# Reading an antibody interface with a RelE family toxin

The target is a RelE family toxin from a type II toxin-antitoxin system of the Bacillus cereus group.

Target sequence: MNYEQFLNQQLKPHNVKVKFGQNALRDLKDYDKRTREIIITLLLKRGQSGPLIKPEGIGEPLHGNLKGFTKIKYKNLNLRIVYRPLKDGMILMAVIAVGPRDREKVYNLAVKRLTGFQHEMQKQA

The binder is an antibody Fv, with a heavy chain (HC) and a light chain (LC), each numbered sequentially rather than by an antibody scheme.

Starting design: VH: EVQLVQSGAEVKKPGESLKISCKGSGYTFTDNEIGWVRQMPGKGLEWMGIIDPGNSVTRYSPSFQGQVTISADKSISTAYLQWSSLKASDTAMYYCARLNQFILAYDFWGQGTLVTVSS VL: DIQMTQSPSSLSASVGDRVTITCRASQSIGEQLNWYQQKPGKAPKLLIYAAQFLQSGVPSRFSGSGSGTDFTLTISSLQPEDFATYYCQQYFTDPWTFGQGTKVEVK

Folding the sequences together gives this model.
């Protein structure tokens, strides 16, 4: 069982799914077990609490090149999870980047990944 | 379905050796760590340690370090707990449990092995 | 080592009661806390992981809350199958430690 399968199993009652872009999956795998567990539980919490951007959910909108995206913060580890909420009979949390906040690193990675990410999500959303 | 099946109850004398087993089925055995938990008669749960059967890396509670050996044989999907010299104070129920790698919680448990050590 | 102290050690309750069990860690553990149920002669069973998330197959009358040092397990309406001993368990640092248990008995 992989990260997506586990998250989707847990979020099924909320009509929410999670999908990682290939680079975001790589980001996740570079963390240790304890940090990966934190990232997974942050995604679970957001999926249960309202993964859409405000006012329909709790996500603060990102701007500029990341319009339509939002983030999950975990300040204890200076951690950000950047995702795009998509509607298609259910809510898809499409994760583009996981990384440190320091000097906008995670947001710059997300911008660089946009074109490839769009192709990945089109292929098997 | 996921199952952990432990070896049967043991009655031993102080000073004897013992190796009890925990066989996993219904999942890829090397995907999950296996923990061991002691429960003394009428008492609560005590974490003894854990093994990653994929690479044999073990971690022990300081209370059990040097007192027991945790091991695994991945070719037969089995984890082990063993003593070189049992004491009367080792009388307890011993559980193995599978660690869910995504949430770090014991999601499946063996039925327990009762070990009785009496002089 | 992180000490986990449960309160109360035991309680008597009737079917339909709201039951609240607390667990206190000797230092902050974030949300890295699990709850287990154990019935006599049986292995423990996972109820709640990461302080608040319900394990698959666990009835929605169970809920968990808390962060840092103070955690709560709640059974909103006690059922006959809920008479058992409940344990919290931290996984923030080695060694992983359990609370001493809370026995929920028939009144």
């Amino acid at each position: 069982m992989n990260y997506e399968q586990f998250l989707n199993q847990q979020l099924k009652p909320h009509n929410v799914k999670v999908k990682f872009g290939q680079n975001a999956l790589r980001d996740l795998k570079d963390y240790d077990k304890r940090t990966r567990e934190i990232i997974i539980t942050l995604l679970l919490k957001r999926g249960q609490s309202g993964p859409l951007i405000k006012p329909e959910g709790i996500g603060e909108p990102l701007h500029g090149n990341l319009k339509g995206f939002t983030k999950i913060k975990y300040k204890n580890l200076n951690l950000r999870i950047v995702y795009r909420p998509l509607k298609d009979g259910m809510i898809l949390m499409a994760v583009i980047a996981v990384g440190p906040r320091d000097r906008e690193k995670v947001y710059n990675l997300a911008v660089k990944r946009l074109t490839g990410f769009q192709h990945e999500m089109q292929k098997q959303a | 379905e996921v199952q952990l099946v432990q070896s049967g109850a043991e009655v031993k004398k102080p000073g004897e050796s013992l190796k009890i087993s925990c066989k996993g089925s219904g999942y890829t055995f090397t995907d999950n760590e296996i923990g061991w938990v002691r429960q003394m008669p009428g008492k609560g749960l005590e974490w003894m340690g854990i093994i990653d059967p994929g690479n044999s890396v073990t971690r022990y509670s300081p209370s059990f370090q040097g007192q027991v050996t945790i091991s695994a044989d991945k070719s037969i999907s089995t984890a082990y707990l063993q003593w070189s010299s049992l004491k009367a104070s080792d009388t307890a129920m011993y559980y193995c449990a599978r660690l869910n790698q995504f949430i770090l919680a014991y999601d499946f448990w063996g039925q327990g092995t009762l070990v009785t050590v009496s002089s | 080592d992180i000490q986990m102290t449960q309160s109360p050690s035991s309680l008597s309750a009737s079917v339909g009661d709201r039951v609240t069990i607390t667990c206190r860690a000797s230092q902050s553990i974030g949300e890295q806390l699990n709850w287990y149920q154990q019935k006599p002669g049986k292995a423990p069973k996972l109820l709640i992981y990461a302080a608040q998330f319900l394990q698959s197959g666990v009835p929605s009358r169970f809920s968990g809350s808390g962060s840092g040092t103070d955690f709560t397990l709640t059974i909103s309406s006690l059922q006959p199958e809920d008479f058992a001993t409940y344990y919290c368990q931290q996984y923030f640092t080695d060694p992983w430690t359990f609370g001493q248990g809370t026995k929920v008995e028939v009144k």

The site on the toxin is mostly helical, taking in Y3, F6 and Q10 near the N-terminus, then K33, R34, E37, I38, T41, L44, K45 and Q48. Strand residue Y74 and loop residues M1, N2 and N76 complete it.

Each variant is made from the running best and compared with it. All structures and outcomes here are computed, not measured, so real binding may differ.

## 1. LC F53L

What is your verdict on LC F53L: a help, a hindrance, or neither?

Prediction: A big help.

In CDR-L2, the phenylalanine lies against the toxin's T41, L44, K45 and Q48, and leucine keeps all but Q48. Toxin K45 gains a salt bridge with LC E31, a backbone hydrogen bond with LC A50 and packing from LC Q52, while LC Y49 loses its hydrogen bond to toxin Q10. The smaller hydrophobic side chain may let the light chain settle around K45. This variant becomes the running best.

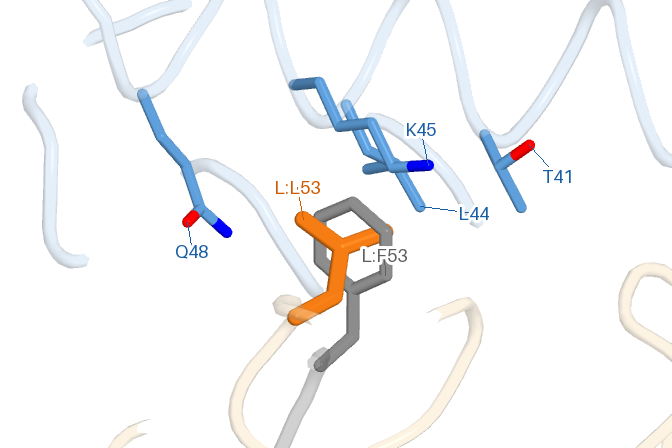
LC F53L beside toxin T41, L44, K45 and Q48, with the old side chain gray, the new one orange and target residues blue. These views use one predicted model apiece and draw its polar contacts as dashes; the discussion ignores those that don't recur across predictions.

## 2. LC Q32L + LC Y91L

How would you characterise binding after LC Q32L + LC Y91L?

Prediction: Severely impaired.

LC Q32 in CDR-L1 and LC Y91 in CDR-L3 both hydrogen bond to toxin E37. The tyrosine also packs against it and makes a backbone hydrogen bond with toxin R34. With two leucines, no reliable pose emerges. Stripping polar partners from a carboxylate is a plausible cause, though the blame cannot be divided here.

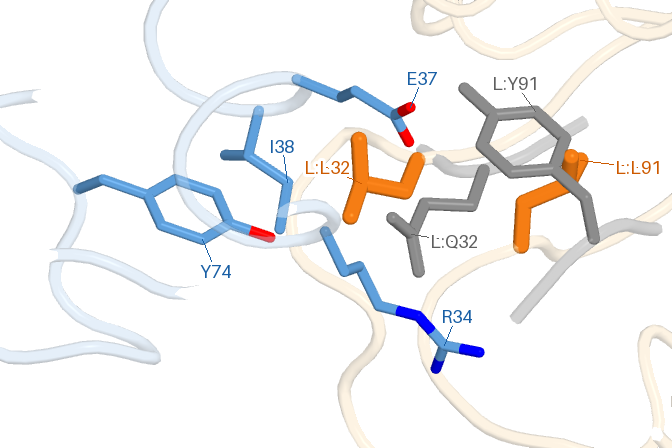
LC Q32L + LC Y91L with toxin R34, E37, I38 and Y74.

## 3. HC I103T + LC E31Q

If you tried HC I103T + LC E31Q, what would you anticipate?

Prediction: A steep decline.

HC I103 in CDR-H3 rests on toxin F6, and LC E31 pairs with toxin K45. Threonine offers less hydrophobic surface and glutamine has no charge. Either change could explain why the model cannot place this variant with confidence.

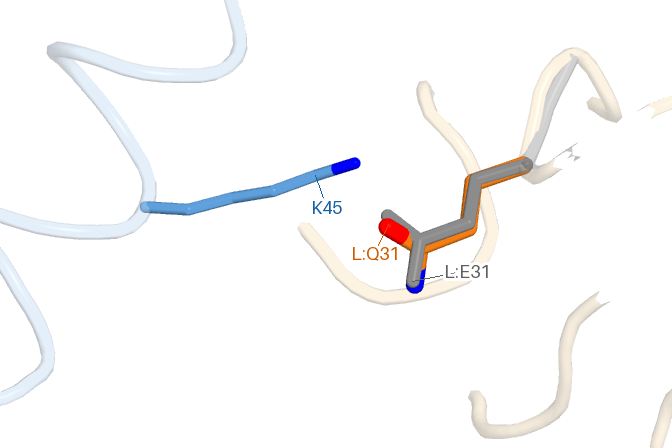
LC E31Q near toxin K45, with the variant laid onto the earlier design's pose.

## 4. HC E33R + LC W96Y

Does HC E33R + LC W96Y help, hinder, or do neither?

Prediction: It hinders greatly.

HC E33 in CDR-H1 forms a salt bridge with toxin K33, whereas LC W96 only grazes toxin R34. The variant has no dependable pose. Arginine facing lysine is the obvious suspect, but the tryptophan could matter too, perhaps by supporting the loops.

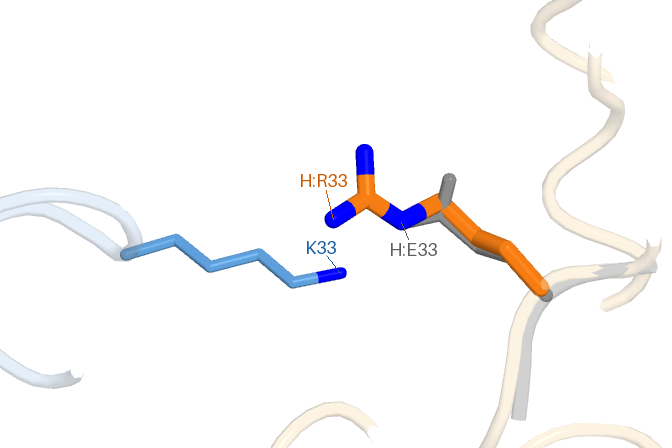
HC E33R near toxin K33, with the variant laid onto the earlier design's pose.

## 5. LC L53K

How would you describe binding with LC L53K?

Prediction: Badly impaired.

The leucine covers toxin T41, L44 and K45, and with lysine the docking becomes uncertain. A positive charge probably suits neither the hydrophobic surface of L44 nor the like charge of K45.

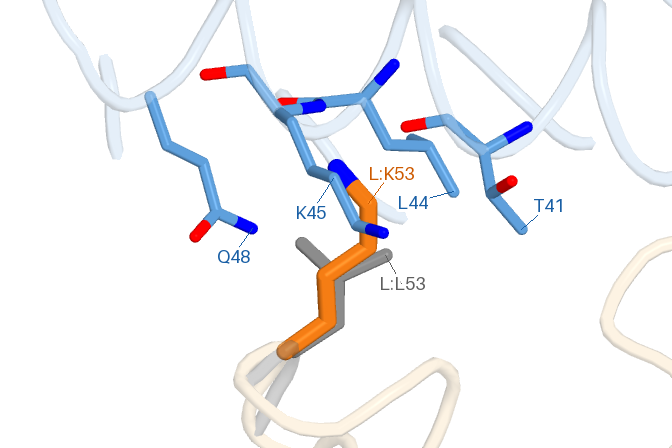
LC L53K near toxin T41, L44, K45 and Q48, with the variant laid onto the earlier design's pose.

## 6. LC T93S

What would you expect from LC T93S?

Prediction: Essentially no change.

Threonine and serine alike only brush toxin R34 from this CDR-L3 position, so the lost methyl group seems to do little. The running best keeps threonine.

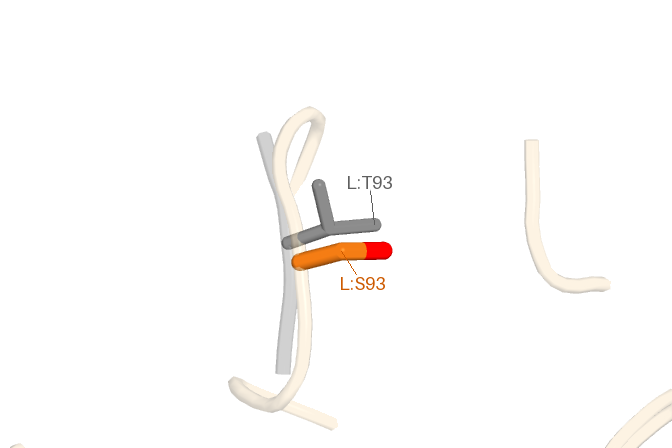
LC T93S, with no target residue close enough to be drawn.

## 7. HC L104E

Is HC L104E a help, a hindrance, or neither?

Prediction: A major hindrance.

This CDR-H3 leucine packs against toxin E37, and the glutamate variant finds no convincing pose. Although the toxin's positive K33 and R34 are nearby, the swap likely forces one carboxylate against another.

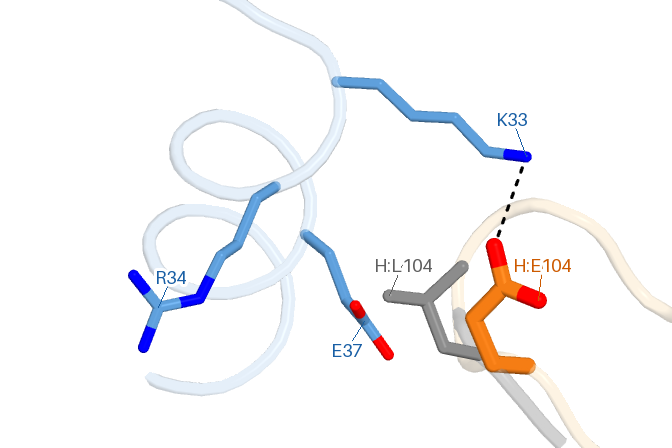
HC L104E with toxin K33, R34 and E37.

## 8. HC N100H + LC G30N

How would you characterise binding after HC N100H + LC G30N?

Prediction: Improved.

In CDR-H3, HC N100 hardly reaches toxin F6, but the histidine ring packs against it. In CDR-L1, LC G30 has no steady contact, while asparagine hydrogen bonds to toxin N76.

The neighbours adjust as well. LC E31 trades its salt bridge with toxin K45 for a hydrogen bond and packing with Y74. LC Y49 gains packing on toxin T41, and LC Q32 loses its hydrogen bond to toxin E37. Both mutations add a contact, so neither can take sole credit. The pair is carried forward in the running best.

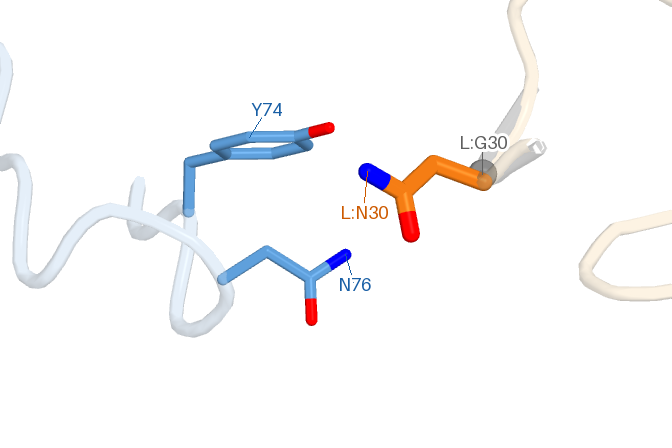
LC G30N with toxin Y74 and N76.

## 9. HC I103K + LC D94Y

If you tried HC I103K + LC D94Y, what would you anticipate?

Prediction: A sharp decline.

Lysine puts a charge where isoleucine meets toxin F6, while LC D94 in CDR-L3 has no consistent target contact to lose. No trustworthy pose results. Together with variant 3, this suggests HC 103 prefers a hydrophobic side chain, though both tests include a second mutation.

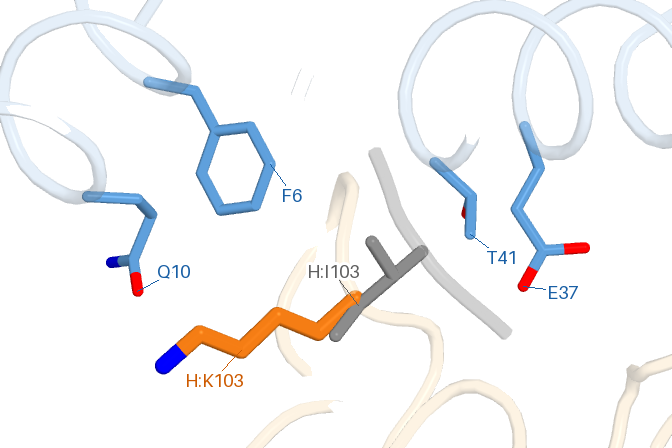
HC I103K with toxin F6, Q10, E37 and T41.

## 10. LC Y49S + LC D94S

What is your verdict on LC Y49S + LC D94S?

Prediction: A serious hindrance.

LC Y49 is a framework residue, yet it lies against toxin T41 and L44. Serine is probably too small to cover that patch, and the model settles on no clear pose. However, both variants that replace LC D94 fare badly, so an indirect role for the aspartate remains possible.

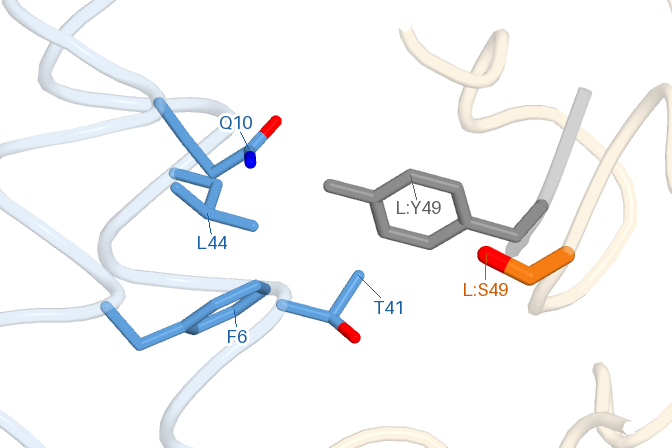
LC Y49S with toxin F6, Q10, T41 and L44.

## 11. LC Y91L

How would you describe binding with LC Y91L alone?

Prediction: Impaired.

The tyrosine's hydrogen bond and packing with toxin E37 disappear, as does its backbone hydrogen bond with R34, which leucine merely skims. HC L104 also loses its packing on E37. The ring and hydroxyl appear to organise this part of the interface for both chains.

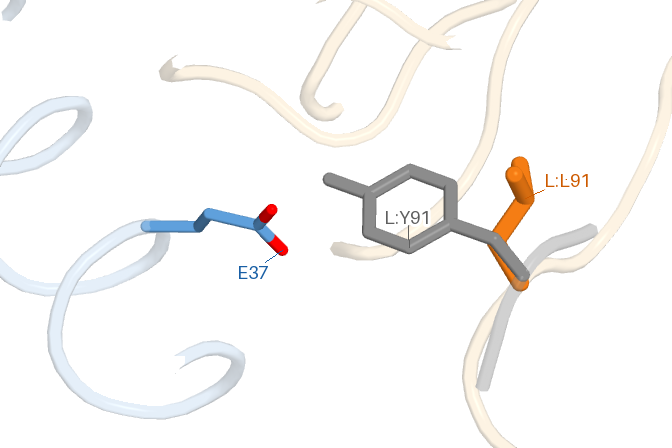
LC Y91L with toxin E37.

## 12. LC L53P

What would you expect from LC L53P?

Prediction: A large decline.

Proline keeps leucine's contact with toxin K45 but gives up T41 and L44. LC Y49 regains its hydrogen bond to toxin Q10, which does not compensate. Being nonpolar seems insufficient here: proline lacks reach and may also strain the loop.

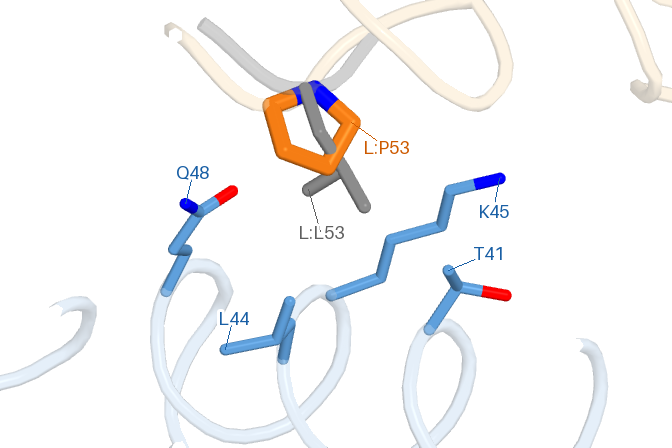
LC L53P with toxin T41, L44, K45 and Q48.

## 13. LC Q32Y

Does LC Q32Y help, hinder, or do neither?

Prediction: It hinders greatly.

The glutamine now only lightly touches toxin E37 and I38, whereas tyrosine packs against R34 and I38. HC I103 and HC L104 also gain packing on toxin E37 and K33, respectively.

But LC E31 loses its packing on toxin Y74, LC Y49 its packing on T41, and LC A50 its backbone hydrogen bond with K45. The bulky ring may lever the light chain out of position.

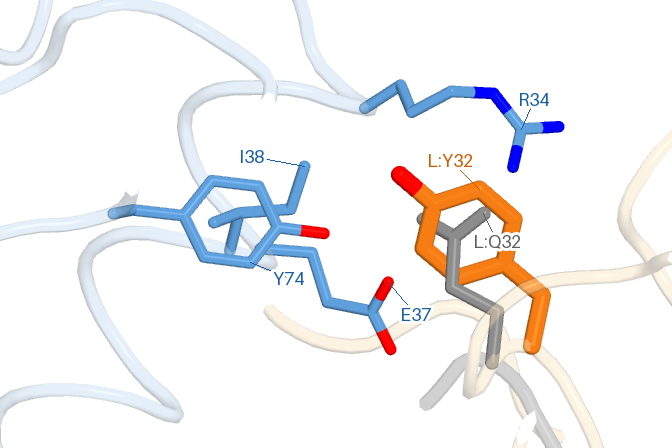
LC Q32Y with toxin R34, E37, I38 and Y74.

## 14. LC Y91E

How would you characterise binding after LC Y91E?

Prediction: Severely impaired.

The backbone hydrogen bond with toxin R34 survives, but tyrosine's hydrogen bond and packing with E37 give way to a close approach of negative charges. LC E31 also stops packing on toxin Y74. Repulsion may explain why glutamate fares even worse than leucine.

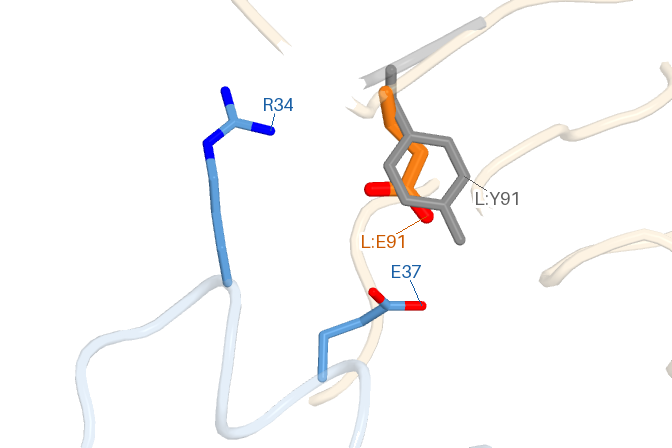
LC Y91E with toxin R34 and E37.

## 15. HC F102L

If you tried HC F102L, what would you anticipate?

Prediction: A decline.

This CDR-H3 phenylalanine spans toxin M1, N2, Y3 and F6, and leucine loses N2. HC Q101 and HC L104 gain packing on toxin M1 and K33, respectively, and LC Q32 recovers its hydrogen bond to E37. The contacts alone do not explain the drop, though a flat ring may fit better against the aromatic Y3 and F6.

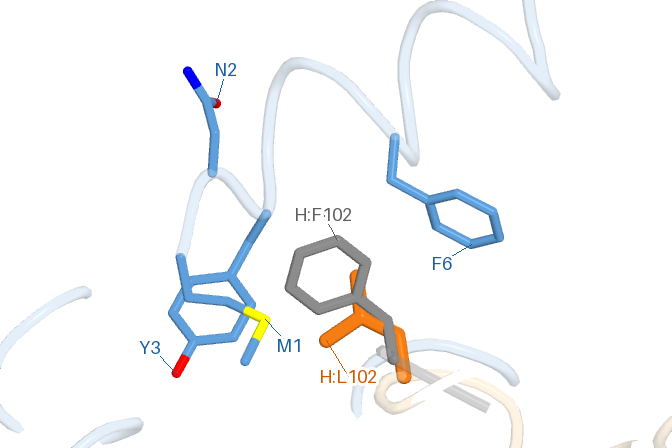
HC F102L with toxin M1, N2, Y3 and F6.

## The best design

The overall best is variant 8, carrying HC N100H + LC G30N + LC F53L. It is predicted to bind far better than the starting design, with a confidently modelled interface.

Final design: VH: EVQLVQSGAEVKKPGESLKISCKGSGYTFTDNEIGWVRQMPGKGLEWMGIIDPGNSVTRYSPSFQGQVTISADKSISTAYLQWSSLKASDTAMYYCARLHQFILAYDFWGQGTLVTVSS VL: DIQMTQSPSSLSASVGDRVTITCRASQSINEQLNWYQQKPGKAPKLLIYAAQLLQSGVPSRFSGSGSGTDFTLTISSLQPEDFATYYCQQYFTDPWTFGQGTKVEVK

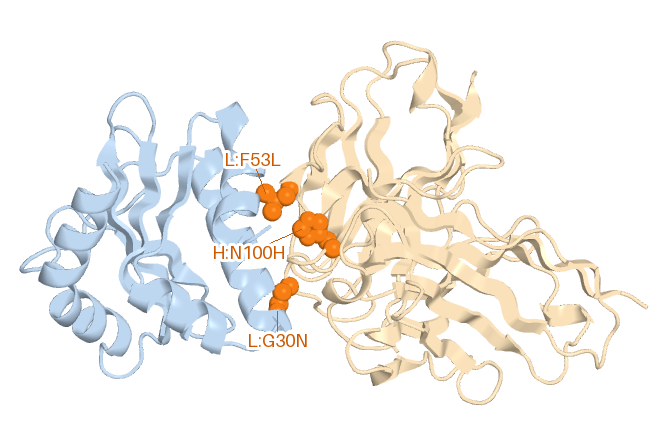
The whole final complex, with the target pale blue, the binder pale orange and side chains that differ from the start as orange spheres.

## What this target wants

At the toxin's N-terminal patch around F6, the predictions favor phenylalanine at HC 102, probably supported by a hydrophobic HC 103 and histidine at HC 100. Over toxin T41, L44 and K45, they favor leucine at LC 53 above phenylalanine, lysine or proline, and probably a large ring at LC 49.

Around toxin E37, they favor tyrosine at LC 91 and leucine at HC 104, with the backbones of LC 91 and LC 92 hydrogen bonding to toxin R34. The best design also pairs HC E33 with toxin K33, LC E31 with Y74 and LC N30 with N76, though no variant tests these individually.

The predictions argue against acids facing toxin E37, positive charges beside K45 and probably K33, and a bulky ring at LC 32, where extra local packing comes with losses elsewhere.